Interviewer: The target is the UPF0146 protein Msm_0894 from Methanobrevibacter, possibly just one domain of it, and the binder is a nanobody.

Target: MWDDFAEFILTQATENPTRIVEIAVGKFDGVYQYLKRNENIEIIKTDILPNDDEVIKDDITNPNLELYENADIIYSIRPPSELQPHIERLSRKVDGTFIIKPLCNEDLNISSHKVKLKNYKKASFYIL

Starting design: EVQLVESGGGLVQAGGSLRLSCVASGITVSKAILAWYRQPPGNERDWVATILRDNIIYADSVKGRFTVSRDNAKNTLYLQMNSLEPEDTATYYCWDQRNSIWGQGTLVTVSS

Structure prediction before any mutation:
Amino acid sequence: MWDDFAEFILTQATENPTRIVEIAVGKFDGVYQYLKRNENIEIIKTDILPNDDEVIKDDITNPNLELYENADIIYSIRPPSELQPHIERLSRKVDGTFIIKPLCNEDLNISSHKVKLKNYKKASFYIL
Amino acid sequence: EVQLVESGGGLVQAGGSLRLSCVASGITVSKAILAWYRQPPGNERDWVATILRDNIIYADSVKGRFTVSRDNAKNTLYLQMNSLEPEDTATYYCWDQRNSIWGQGTLVTVSS
Repeated sequence: MWDDFAEFILTQATENPTRIVEIAVGKFDGVYQYLKRNENIEIIKTDILPNDDEVIKDDITNPNLELYENADIIYSIRPPSELQPHIERLSRKVDGTFIIKPLCNEDLNISSHKVKLKNYKKASFYIL
Repeated sequence: EVQLVESGGGLVQAGGSLRLSCVASGITVSKAILAWYRQPPGNERDWVATILRDNIIYADSVKGRFTVSRDNAKNTLYLQMNSLEPEDTATYYCWDQRNSIWGQGTLVTVSS
């Protein structure tokens, strides 16, 4: 499942290099580690309350746009419901592809019908 | 073995400038993802800037005053610090993302 999600992200990594940001980082970093091994990938992680030194502190409700405006792909794994509208707002300000993998069976707290459900092998997620 | 050695710290008056160096071995600076962090006395380590090949991202608190650069021939990362303020007083660390390696740090003290 998580390998399939990371593999899907790699299928979208068409730039050389491809710049990726993970938003709202939890304790699970398996996708980040999988992507990081690819020499064509430049990836950073952001969160309002970083859980280690690798994570850059940033508040997505009032973000440092410089972190995101040159990213090709922005993704979030299980973002808290209250942050989801702010992720959607950021997706309107920058050109990158936004991908959200929510909690199992969770509907997104986003009022747009333009959000598309995507299935890739065993992984299901939303593209904004 | 990857090693990062910071230097160039010291005492400087407010409004002054310093250039910090991070000499790398075991990695190629031009291909690495490197960062500067700082730890003010008695506080947690704060992110300062990250260099991703040709893209450099700065914390809001240093943007416009600090500049990151590389010297590939010397395998060295630099942090040029201008318009220094007492709040910039900290131990400055270089960090290599791929290997999760920190340097030993170099102390910068900015007096009022």

With residues numbered sequentially along each chain, how does the nanobody sit?

Designer: Every structure and outcome here is a computed estimate, not a measurement. CDR1 and CDR2 meet the target's strands, with binder R53 and D54 forming salt bridges to target E42 and R19. CDR3 hydrogen bonds to the target's helical K36. The framework joins in: binder W47 rests on target I56 and L67, and binder Y37, R45 and W102 meet the target's loop residue D53.

Interviewer: If the binder carries L52M, is binding predicted to get stronger?

Designer: Yes, it is. In CDR2, leucine only grazes the target's R19, E42 and I44, whereas methionine packs against the last two. Its longer, flexible chain probably reaches the strand surface more easily. This mutant becomes the parent sequence.

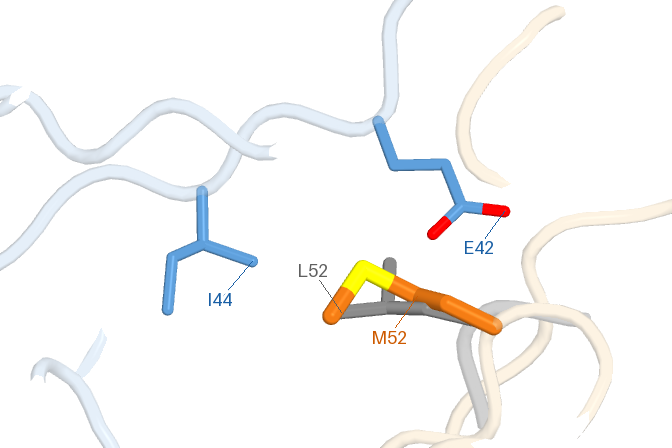
L52M beside target E42 and I44, with the old side chain gray, the new one orange and target residues blue. Each close-up shows one of several predicted models, with close polar atoms joined by dashes; some don't hold up in repeat predictions, and the text doesn't count them.

Interviewer: Describe the change in predicted affinity from Y58K.

Designer: It holds steady. Both residues hydrogen bond to target N64 and E66 through this CDR2 position's backbone, which may be why the side chain matters little. The parent sequence stays.

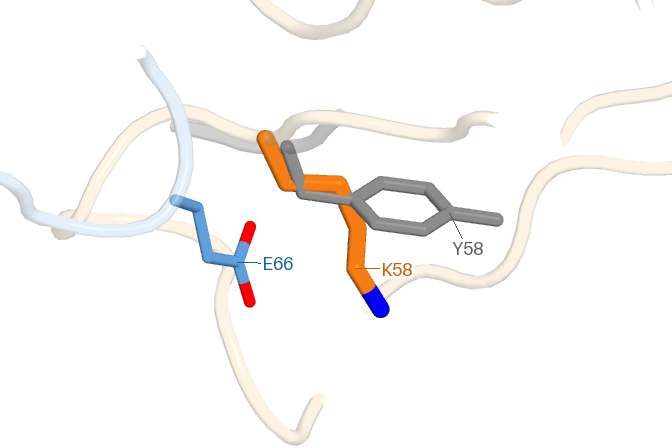
Y58K with target E66.

Interviewer: Is the N55L mutant expected to bind better than the parent sequence?

Designer: Yes, it's the better predicted binder. This CDR2 asparagine lies against target R19 and hydrogen bonds to target N70. Leucine gives up the bond and packs against both, suggesting that nonpolar contact is worth more here. N55L is carried forward.

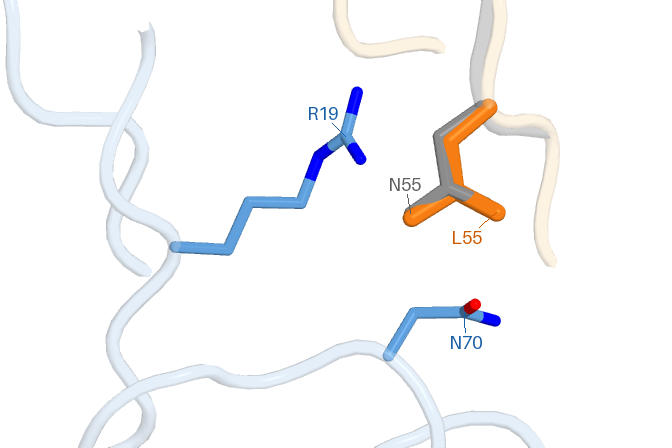
N55L with target R19 and N70.

Interviewer: Would M52R strengthen binding in the model?

Designer: No, it would weaken it sharply. Methionine lies against target E42, and its backbone bonds to target R19. With arginine, no reliable pose emerges. A bulky positive group may fit poorly between the target's R19 and nonpolar I44, even with an acid nearby.

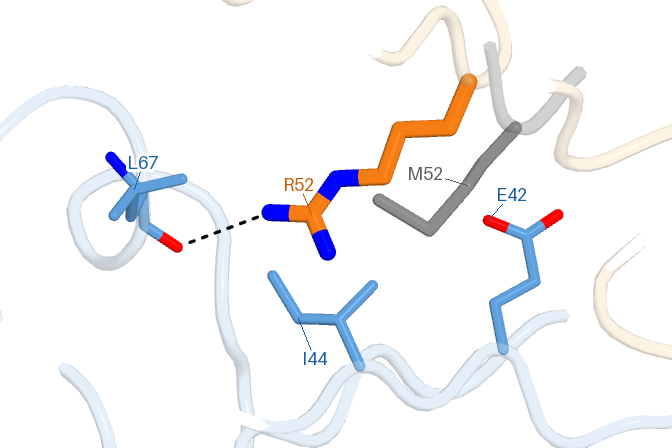
M52R with target E42, I44 and L67.

Interviewer: What happens to predicted affinity with M52K+R98N?

Designer: It falls steeply, and the model cannot place the binder confidently. In the parent sequence, CDR3's R98 only skims target K36, N38, E39 and I41. I suspect the charge at binder position 52, given the arginine result, but the two mutations aren't separated.

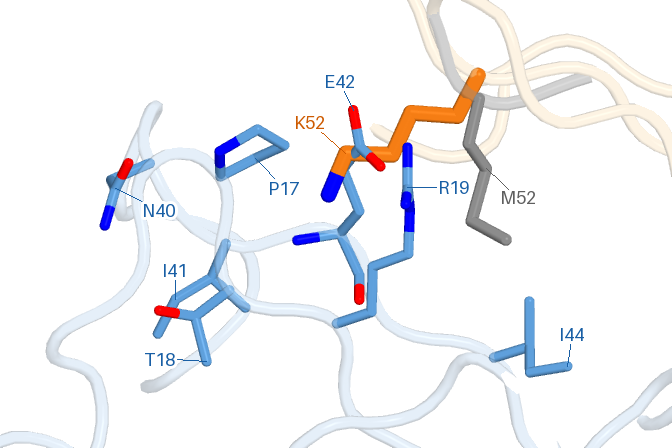
M52K laid onto the parent sequence's pose, near target R19, E42 and I44.

Interviewer: Does M52I+R53E make a better predicted binder?

Designer: No, a far poorer one, with no dependable pose. The binder's R53 packs against target P17 and pairs with target E42, so glutamate could turn attraction into repulsion. Branched isoleucine may also fit methionine's place badly. Either could be responsible.

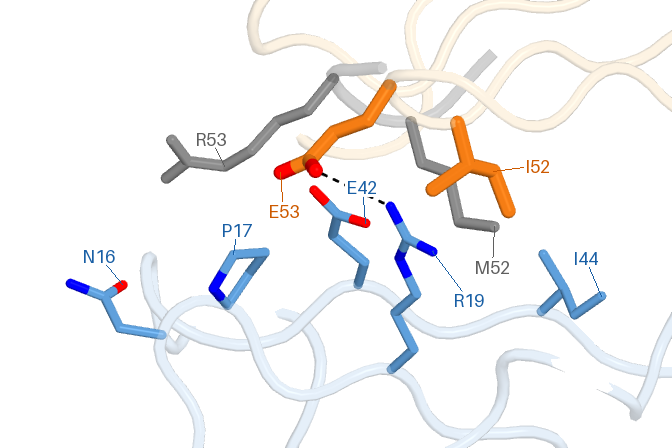
M52I+R53E with target P17, R19, E42 and I44.

Interviewer: With A59Y+R98S, is stronger binding expected?

Designer: No, it's expected to weaken. CDR2's alanine brushes target N64, while tyrosine finds no consistent partner. In CDR3, serine retains only a faint touch on target K36. These contacts are slight to begin with and don't clearly explain the loss.

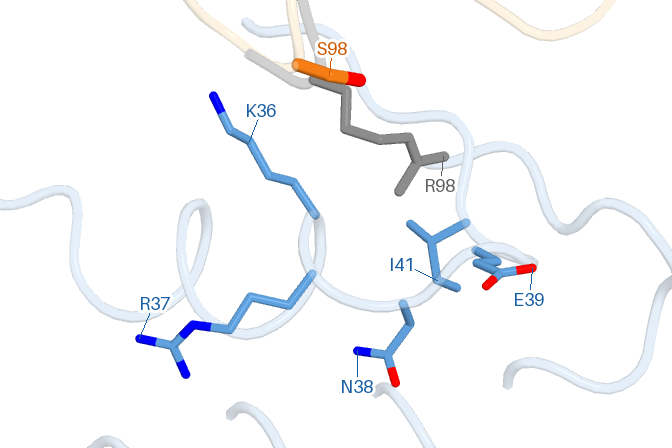
R98S with the target stretch from K36 to I41.

Interviewer: How does predicted affinity respond to I33L+Y58K?

Designer: It rises, and both mutations enter the parent sequence. In CDR1, leucine packs against target E42 as isoleucine does, while the lysine only grazes target N64 and E66. Binder Y37 and M52 gain packing on target E54 and R19 respectively, and binder R53 trades its salt bridge and packing with target E42 for a backbone hydrogen bond. Y58K alone is neutral in an earlier background, which hints at I33L, but the pair may act together.

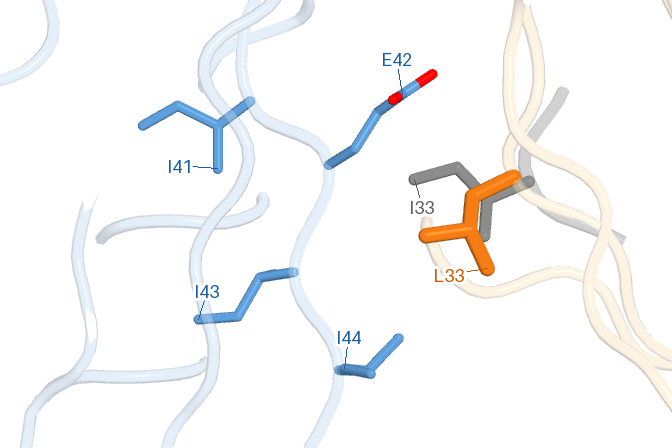
I33L with the target strand from I41 to I44.

Interviewer: Is M52E+K58S modelled as a better binder?

Designer: No, as a much poorer one, without a trustworthy pose. Glutamate replaces methionine's packing on target R19 and E42 with a charge beside another acid. That seems likelier to hurt than losing the lysine's light contacts, though neither mutation is isolated.

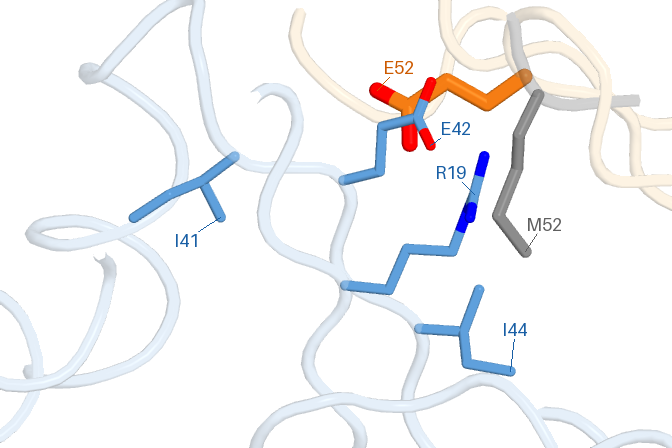
M52E laid onto the parent sequence's pose, near target R19, E42 and I44.

Interviewer: Would S100W tighten predicted binding?

Designer: No, it would loosen it greatly. This CDR3 serine hydrogen bonds to target K36. Tryptophan yields no convincing pose, perhaps because its large ring cannot fit where the small hydroxyl does.

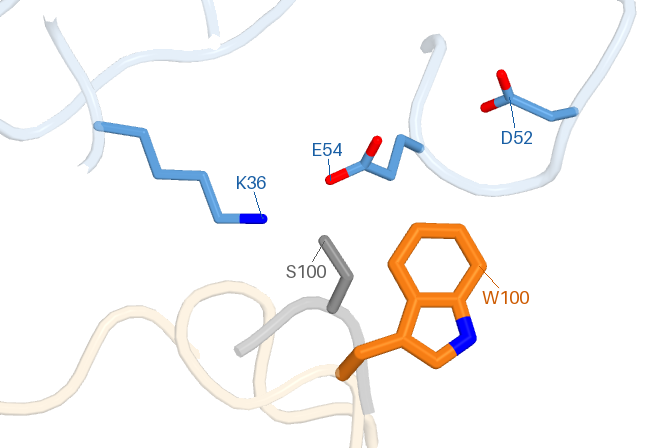
S100W with target K36, D52 and E54.

Interviewer: Describe the predicted effect of S100Q.

Designer: Affinity falls in the model. Glutamine merely brushes target Q33, K36 and E54. The serine's hydrogen bond to target K36 disappears, as does the one from binder Q97's backbone. Polarity alone seems insufficient, and length probably matters too.

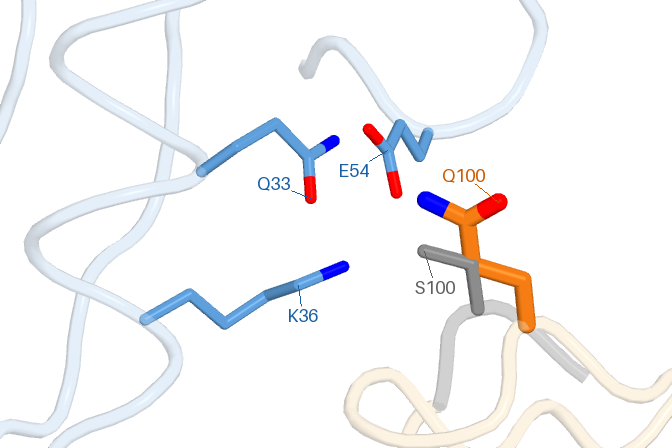
S100Q with target Q33, K36 and E54.

Interviewer: Is L33V expected to outdo the parent sequence?

Designer: No, they're on par. Valine keeps the packing against target E42, so this position appears to tolerate a smaller aliphatic side chain. Leucine stays.

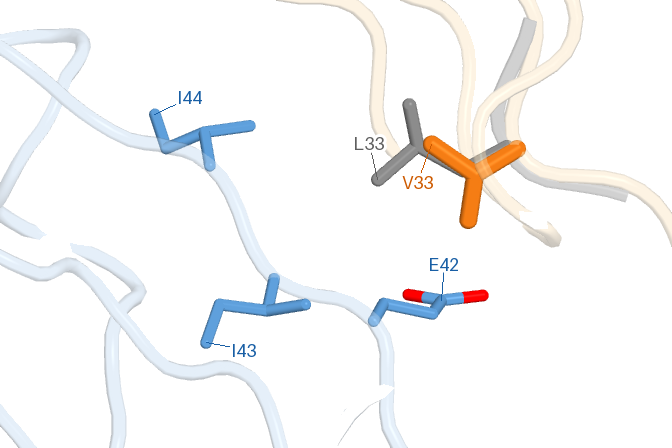
L33V with target E42, I43 and I44.

Interviewer: If the binder carries R53E alone, does computed binding get stronger?

Designer: No, it gets far weaker, and the pose becomes uncertain. Arginine here rests on target P17, with its backbone bonded to target E42. Although the parent sequence lacks that earlier salt bridge, glutamate would bring negative charge near the target's E39 and E42, so repulsion is plausible.

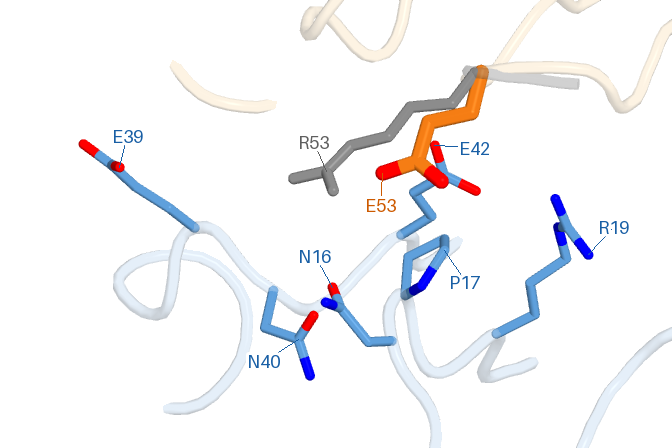
R53E laid onto the parent sequence's pose, near target P17, E39 and E42.

Interviewer: What does D54G+S100R do to predicted affinity?

Designer: It lowers it. Glycine in CDR2 loses the aspartate's salt bridge to target R19. Arginine in CDR3 gains one to target E54, but replaces serine's hydrogen bond with a positive charge close to target K36. Binder Y37 also loses its hold on target E54. I can't apportion the loss between the mutations.

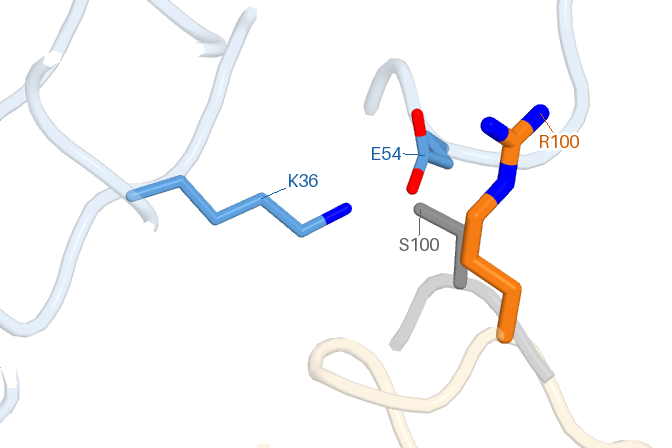
S100R with target K36 and E54.

Interviewer: Is I57N the better binder by prediction?

Designer: No, it's much poorer, with no settled pose. This CDR2 isoleucine packs against the target's helical E66 and L67. Polar asparagine presumably cannot replace that hydrophobic contact.

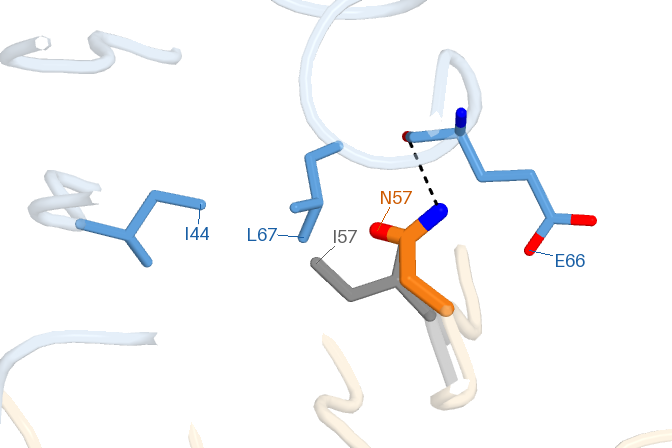
I57N with target I44, E66 and L67.

Interviewer: Would M52L, restoring the starting residue, strengthen modelled binding?

Designer: No, it would weaken it greatly. Leucine still packs against target E42 but loses target R19, and binder R53's backbone bond to target E42 goes too. Since leucine is also nonpolar, methionine's unbranched shape probably matters alongside its neutrality.

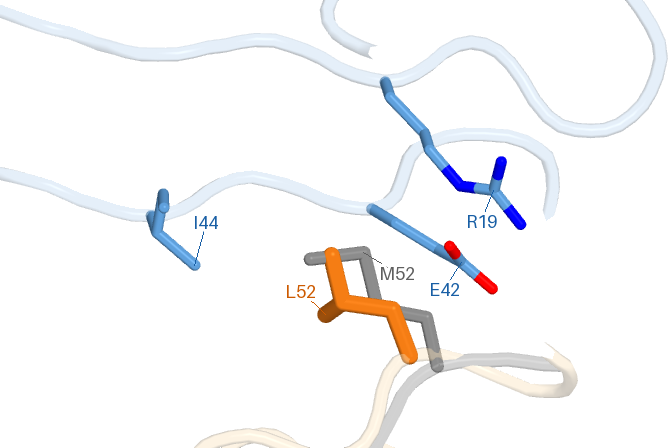
M52L with target R19, E42 and I44.

Interviewer: How does predicted affinity change with T50Y?

Designer: It drops sharply. Threonine in CDR2 scarcely reaches target I56, whereas tyrosine packs against target I44 and I56. Yet binder Y37 loses its packing on target E54, and binder M52 its packing on target R19. The ring may gain its own contacts by displacing its neighbours.

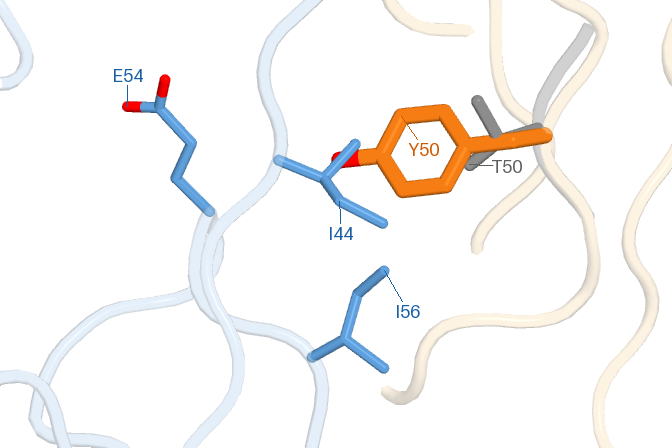
T50Y with target I44, E54 and I56.

Interviewer: Is D54N expected to be a better binder than the parent sequence?

Designer: Yes, it is, and it becomes the parent sequence. The salt bridge to target R19 gives way to a glancing touch, so the contacts don't explain the gain. Perhaps removing a negative charge helps against a surface rich in acids.

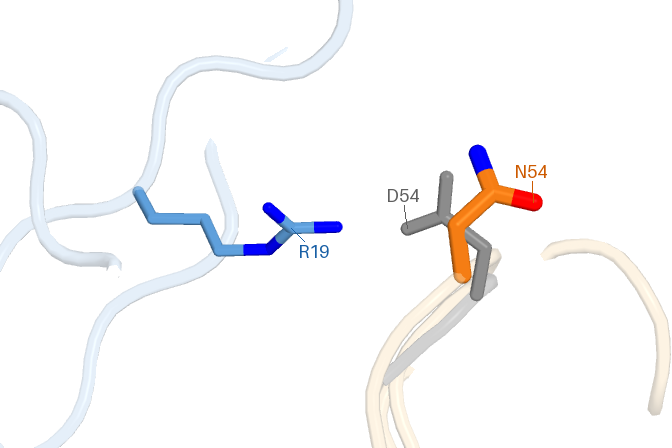
D54N with target R19.

Interviewer: With N54Y, would predicted binding get stronger?

Designer: No, it would stay about the same. Tyrosine exchanges the faint contact with target R19 for packing on target P17. This position seems to accept neutral side chains of quite different sizes. Asparagine stays.

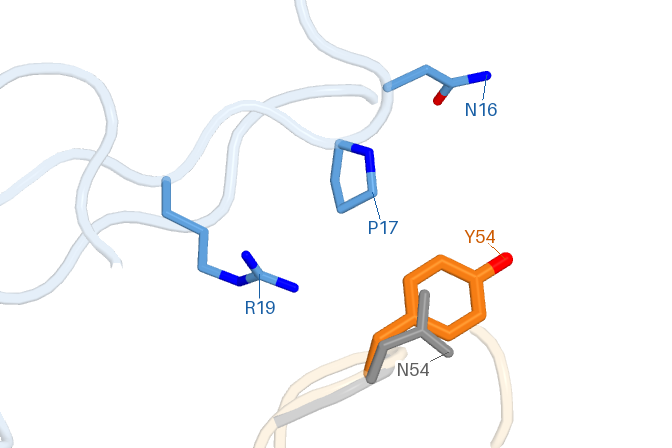
N54Y with target N16, P17 and R19.

Interviewer: Which design is best overall?

Designer: The one carrying I33L+L52M+D54N+N55L+Y58K. It is predicted to bind far better than the starting design, with a confidently modelled interface.

Final design: EVQLVESGGGLVQAGGSLRLSCVASGITVSKALLAWYRQPPGNERDWVATIMRNLIIKADSVKGRFTVSRDNAKNTLYLQMNSLEPEDTATYYCWDQRNSIWGQGTLVTVSS

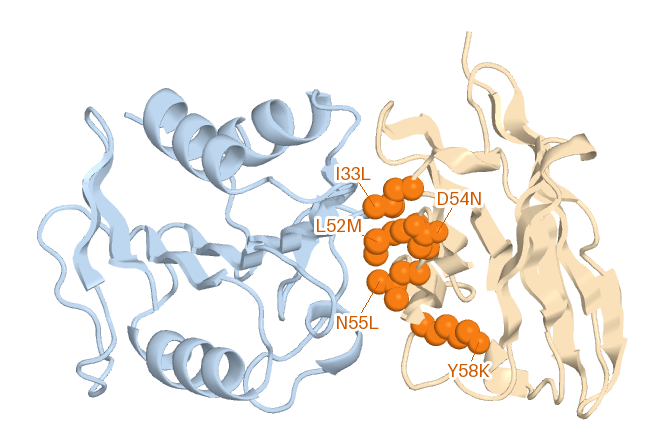
The final complex, with the target pale blue, the binder pale orange and side chains that differ from the start as orange spheres.

Interviewer: What does this target want from a binder?

Designer: The predictions favor a CDR2 fitted closely to the target's strands and neighbouring helix. That means methionine at binder position 52 against target R19 and E42, arginine at 53 by target P17, leucine at 55 over target R19 and N70, and isoleucine at 57 against target E66. In CDR3, they favor a small serine at 100 bonding to target K36.

Binder position 33 accepts leucine or valine, 54 does well with neutral asparagine or tyrosine, and 58 takes tyrosine or lysine. Binder Y37, W47, W95, Q97 and W102 also carry the modelled interface, though no mutant tests them.

The predictions argue against charged or branched side chains at binder position 52, an acid at 53, a polar replacement at 57, a bulky ring at 50 and larger residues at 100. An added contact or salt bridge is no guarantee of better predicted binding, especially when neighbouring contacts are lost.